Fitting a minibinder to the surface of a bacterial hydroxylase

The binder covered a patch of strands and loops on a bacterial hydroxylase, where nonpolar side chains lay among charged and polar ones. No design was made or tested at the bench; the structures and the binding effects were all predicted.

The target sequence: MKKLLPAALCFATVFVGCTSTSSMQTSNQSPTEVNAVNVHYLEIVTPDVNETCNALQKAHNVAFGEPVPELGNARTALLSSGGTLGVRAPMHDAEEPVVRPYVLVADIENAVEAARSAGAEIALPPMEIPGRGRCAIYILGGIQHGLWER

The starting binder, a helical protein of 73 residues: MSFNEELAKFLEDYLKEEGVPDEEIKRLIKIFKKHPDIMYYYFYLLYYATVKDEEEKKAFKEVFEKLVKSAKQ

Structure prediction before any mutation:
Amino acid sequence: MKKLLPAALCFATVFVGCTSTSSMQTSNQSPTEVNAVNVHYLEIVTPDVNETCNALQKAHNVAFGEPVPELGNARTALLSSGGTLGVRAPMHDAEEPVVRPYVLVADIENAVEAARSAGAEIALPPMEIPGRGRCAIYILGGIQHGLWER
Amino acid sequence: MSFNEELAKFLEDYLKEEGVPDEEIKRLIKIFKKHPDIMYYYFYLLYYATVKDEEEKKAFKEVFEKLVKSAKQ
């Protein structure tokens, strides 16, 4: 895929500066509003996927579906916010179990830059998840944070 | 060479071929070594969603098979 720009390259390069300039003038009314955080995807990584799904189904009367390949073979259930709860196995035995929330954003490039400006390190640049939008991961406060653009 | 080192090298070579600037490659590889779970996910998404060229996909498939074998433990 040498002729296609990688998502990391397109993200990392030039457009960050242009976005900053535009945002400051057009949002005089917006900075006084407080927006709620919407967790669009809640990812649970565990070696005990089926046991965890079964326990959660019993505890909360929810249904988990079949593995979804584009989500690392996660089994999924609905969140009341309209998002998704996913439970998947580690992809490698060196991967530690984790719970990772992905916050819904309107523009993932702008959200990544806002996170970087707030002191975060961008660990996964925006990447497409087929049929589901794009995601990114940043590190802040010693933990991983997800971003999701529909 | 450990799997993590092998995968990091594979991704480094891929990023160079895609024309990513050397400084960004170094930054990403450093992060991947600290957070191997993110490196696995980056590779997984490249394999499933991004790489379309048949020869490139064969190279990714070989690495993907190693990733899957390690996850069985």

Helix 3 of the binder ran across the patch, with helices 2 and 4 touching either side. Each trial altered the baseline, meaning the best design up to that point.

Trial 1 made the substitutions Y41I and Y48L in helix 3, where the tyrosines had rested on target M91 and P69, respectively. The variant was predicted to bind far more tightly and became the baseline. L48 settled against target E70 and P130, while I41 only grazed a site lined by target M91, Y102, L124 and I137. Smaller aliphatic side chains may have let the helix seat better.

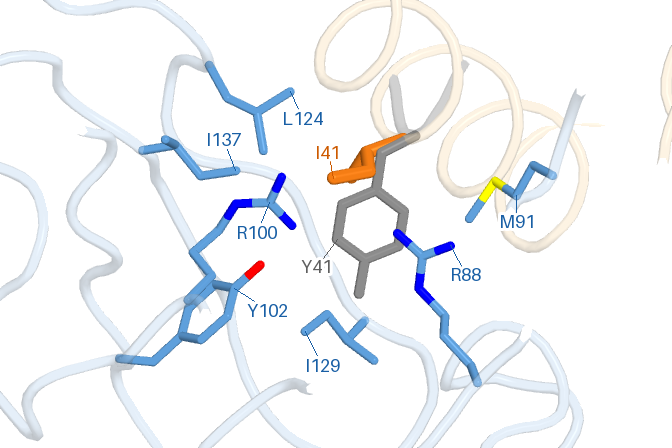
Y41I near target M91, Y102, L124 and I137, with the old side chain gray, the new one orange and target residues blue. These views use one predicted model apiece and draw its polar contacts as dashes; the discussion ignores those that don't recur across predictions.

Trial 2 combined D37N, L48A and A71G. D37 had formed a salt bridge with target R100 and a hydrogen bond with Q144; L48 had touched target E70 and P130, and A71 target M91. The set was predicted to be tolerated, without gain, so the baseline stood. N37 kept the hydrogen bond, A48 still reached P130, and G71 made only faint contact. The salt bridge seemed dispensable.

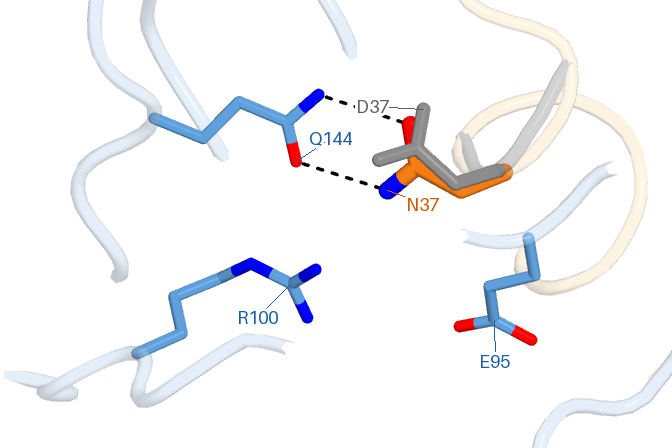
D37N beside target E95, R100 and Q144, with the old binder overlaid on the new pose.

Trial 3 introduced N4Y and L45H. N4 had brushed target H92 and A94, and L45 had lain against target M127 and I129. This pair was computed to be highly unfavorable. No reliable binding arrangement emerged, so the cause was uncertain, though a polar histidine would plausibly suit those greasy neighbors poorly.

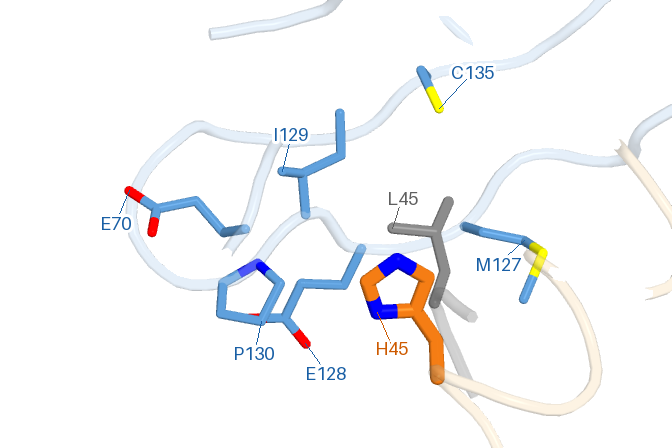
L45H near target M127 and I129, with the variant overlaid on the earlier pose.

In trial 4, F3Y and R27A replaced a ring touching target H92 and an arginine hydrogen-bonded to the backbone of target I122. Weaker binding was predicted. Neither new residue held a steady contact, the binder shifted, and its D37 lost the salt bridge. Either original residue might have helped to position it.

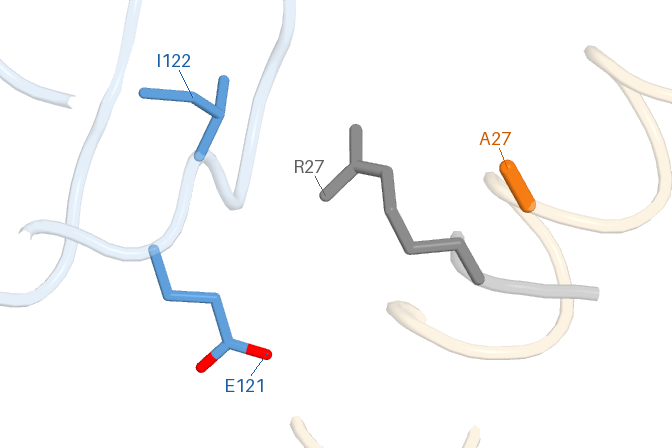
R27A beside target E121 and I122.

Trial 5 brought together F32E, L67A and A71F. F32 had skimmed target A123; in helix 4, L67 had covered target M91 and H92, and A71 had touched M91. The combination was predicted to be damaging. The binder moved, leaving all three new residues without lasting target contact. Lost nonpolar cover was one possible cause, and a charge at position 32 another.

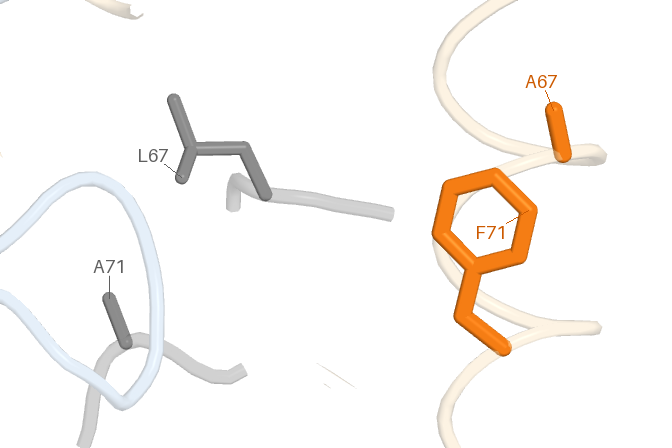
A71F and L67A, with the old binder overlaid on the new pose and no target residue close enough to draw.

Trial 6 tested H35N and Y44N. H35, in a binder loop, had leaned on target I139, while Y44 had touched target G72 and M91 and hydrogen-bonded to the P69 backbone. Predicted binding was essentially unchanged, and the baseline stayed. N44 still met M91 and N35 barely reached I139, suggesting that neither ring was essential.

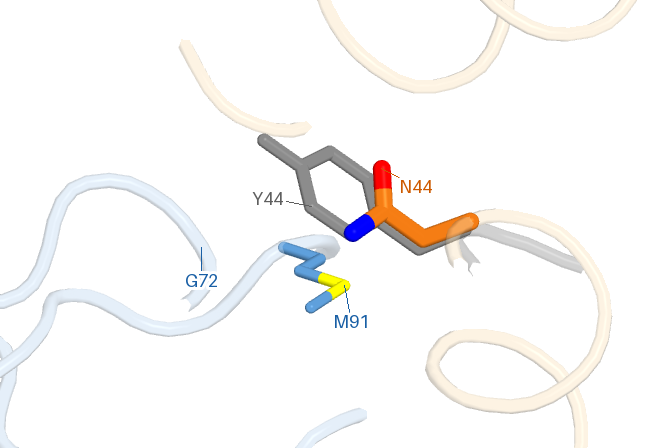
Y44N near target G72 and M91, with the old binder overlaid on the new pose.

Trial 7 enlarged two leucines through L28W and L45Y. L28 had sat on target P125, and L45 on target M127 and I129. The variant was predicted to bind much more weakly. Both rings kept those partners, and W28 added target L124, but binder I38 lost L124 and binder R27 lost its backbone hydrogen bond. The extra bulk may have pushed neighbors out of place.

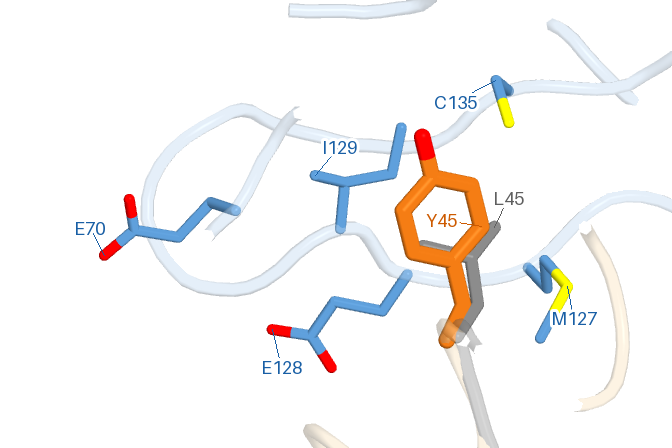
L45Y among target E70, M127 and I129.

Trial 8 comprised D37G, Y40F and K52D. D37 had paired with target R100 and Q144 while lying against the acidic E95. Y40 had touched target M91, H92 and E95, with a hydrogen bond to H92, and K52 had no steady partner. The changes were computed to be favorable and were carried forward. F40 gave up the hydrogen bond but added target A94, G37 scarcely touched E95, and D52 stayed free. Closer ring packing or relief of charge repulsion could have helped, although removing that charge in trial 2 had brought no net gain.

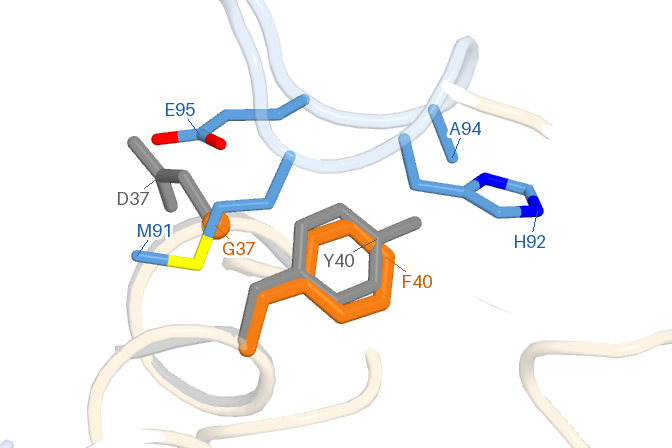
Y40F and D37G near target M91, H92, A94 and E95, with the old binder overlaid on the new pose.

Trial 9 joined L45Y to D52E and L67N. L45 had contacted target M127 and I129, L67 target M91 and H92, and D52 nothing consistently. The predicted effect was severely damaging. In a shifted pose, Y45 left M127 and hydrogen-bonded to the backbone of target E70, while E52 and N67 had no steady partners. The new bond apparently could not repay the lost nonpolar packing.

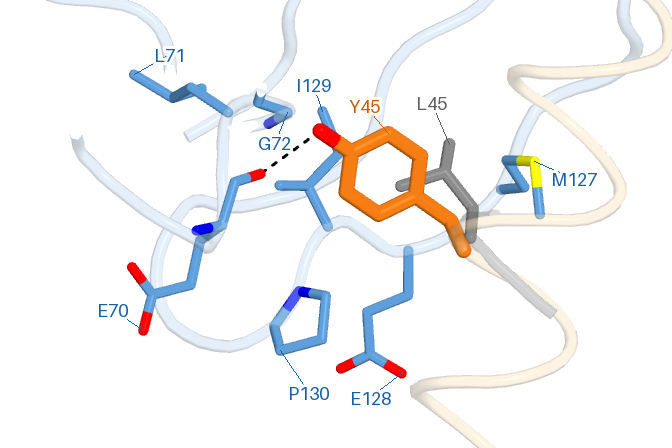
L45Y near target E70, M127, I129 and P130.

Trial 10 made F3N, E56D and L67F. F3 had touched target H92, L67 had spanned target M91 and H92, and E56 had no stable contact. Binding was predicted to weaken sharply. N3 barely reached H92, F67 retained H92 but not M91, and D56 remained free. Poorer coverage of this target loop was a plausible reason.

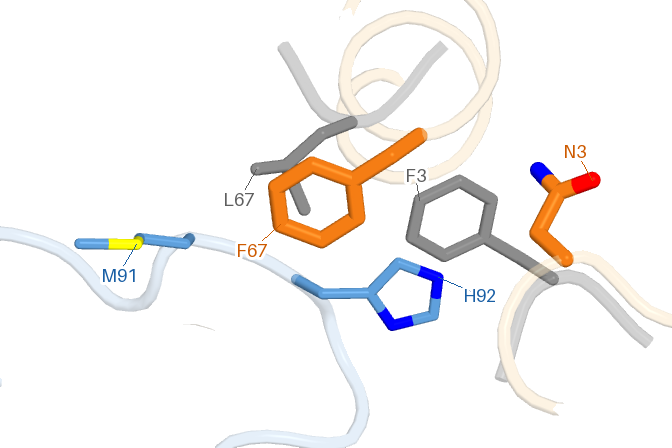
L67F and F3N beside target M91 and H92.

In trial 11 the substitutions were Y14F and A71N. Y14 had grazed target L4 and L5, and A71 by then only skirted target P90, M91 and H92. The pair was computed to be neutral and was not kept. F14 packed against those leucines and binder S70 hydrogen-bonded to H92, but N71 stayed at the margin. These peripheral gains seemed to matter little.

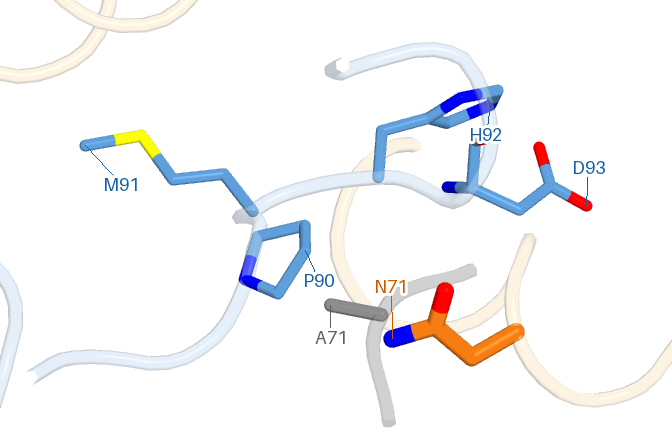
A71N near target P90, M91, H92 and D93.

Trial 12 paired Y14P with F40M. Y14 had lightly touched target L4 and L5, and F40 had stretched across target M91, H92, A94 and E95. The result was computed to be unfavorable. P14 touched L4, while M40 reached only M91 and H92. Methionine may have covered the loop too narrowly, or proline may have disturbed helix 1.

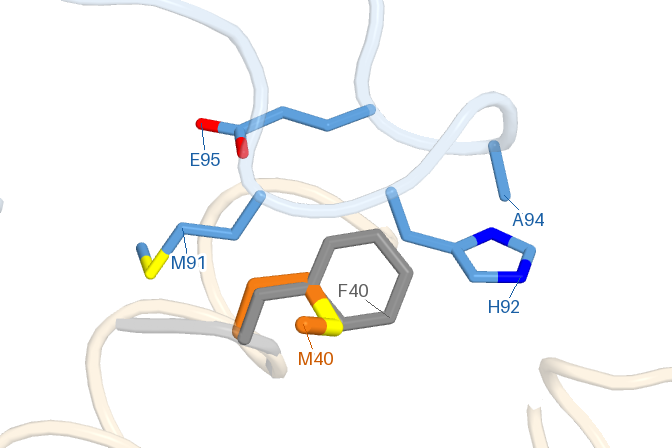
F40M against target M91, H92, A94 and E95.

Trial 13 introduced F32W and L67M, where F32 had only brushed target A123 and L67 had rested on target M91 and H92. This variant was predicted to bind more tightly and took over as the baseline. W32 hydrogen-bonded to the A123 backbone, M67 kept both partners, and binder H35 gained a hydrogen bond to target Q144. Tryptophan offers a ring NH that phenylalanine lacks, and flexible methionine may mold to the loop, but their contributions were not separated.

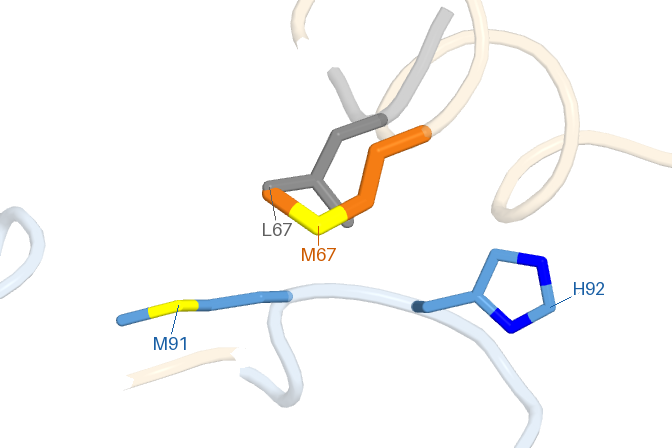
L67M against target M91 and H92.

Trial 14 tested L7F with A71N. L7 had no steady target contact, whereas A71 now packed against target H92. The variant was predicted to bind more weakly. N71 kept H92 and hydrogen-bonded to the backbone of target D93, and F7 stayed off the interface. The contacts did not explain the loss; F7 might have crowded the binder's own fold.

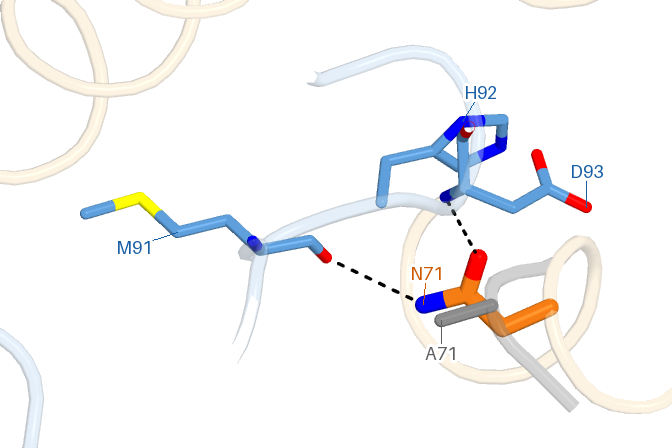
A71N beside target M91, H92 and D93.

Trial 15 coupled A71N, again replacing the alanine on target H92, with Y47M, at a helix 3 position lacking a steady partner. Both together were predicted to be tolerated, leaving the baseline in place. M47 found no partner, and N71 repeated its bond to target D93. That cast suspicion on L7F in the previous trial.

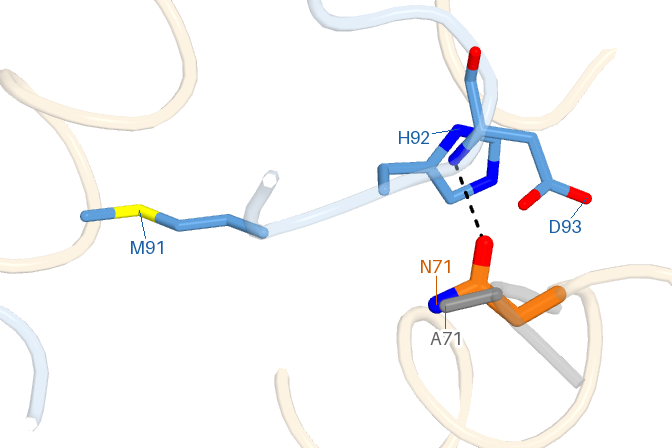
A71N with target M91, H92 and D93.

Trial 16 made Y44H and M67R. Y44 had touched target G72 and M91 and bonded to the P69 backbone, and M67 had covered target M91 and H92. The prediction was for weaker binding. H44 preserved the hydrogen bond, but R67 lost steady contact, and binder S70 and A71 came away from H92. Since position 44 had earlier accepted asparagine, the charged arginine was the likelier cause.

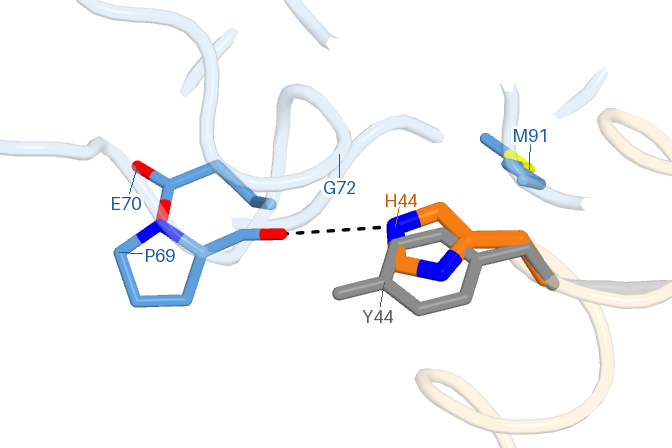
Y44H near target P69, E70, G72 and M91.

Trial 17 combined H35N and A71N. H35 had touched target I139 and hydrogen-bonded to Q144, and A71 had rested on target H92. The effect was computed to be neutral, and the baseline was retained. N35 kept the Q144 bond, perhaps standing in adequately for histidine, while N71 barely met target D93.

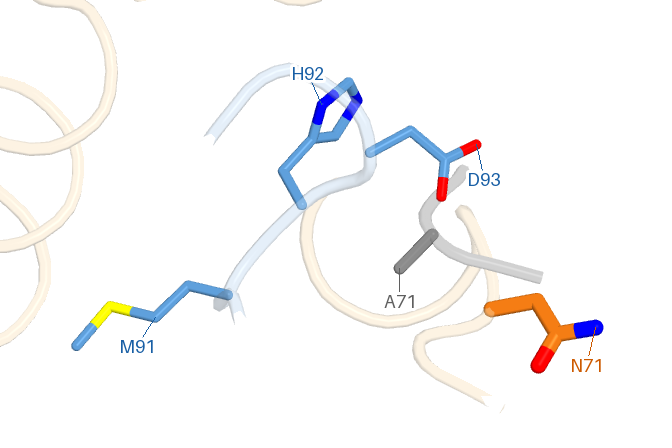
A71N near target M91, H92 and D93.

The best design overall came from trial 13 and carried F32W, D37G, Y40F, Y41I, Y48L, K52D and L67M. It was predicted to bind far more tightly than the start, with a confidently modelled interface.

Its sequence: MSFNEELAKFLEDYLKEEGVPDEEIKRLIKIWKKHPGIMFIYFYLLYLATVDDEEEKKAFKEVFEKMVKSAKQ

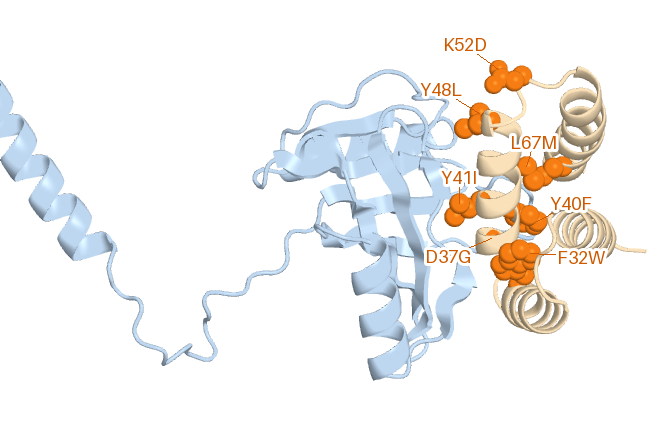
The whole final complex, with the target pale blue, the binder pale orange and side chains that differ from the start as orange spheres.

The predictions favored nonpolar cover over two regions of this target, although every substitution was judged in company with others. On the target loop from M91 to E95, they favored phenylalanine at binder position 40 and a flexible, nonpolar methionine at 67, with F3 beside target H92. Across target L124, M127, I129 and P130, they favored aliphatic side chains, namely I41, L45 and L48, the last apparently replaceable by alanine, alongside the untested I38, Y42 and L46. Binder R27 and W32 supplied hydrogen bonds to the target backbone at I122 and A123.

Binder positions 35, 44 and 71 accepted asparagine, and position 37 needed no salt bridge. The changes to avoid, as far as these predictions went, were histidine or tyrosine at 45; alanine, asparagine, arginine or phenylalanine at 67; and probably extra bulk at 7 or proline in helix 1.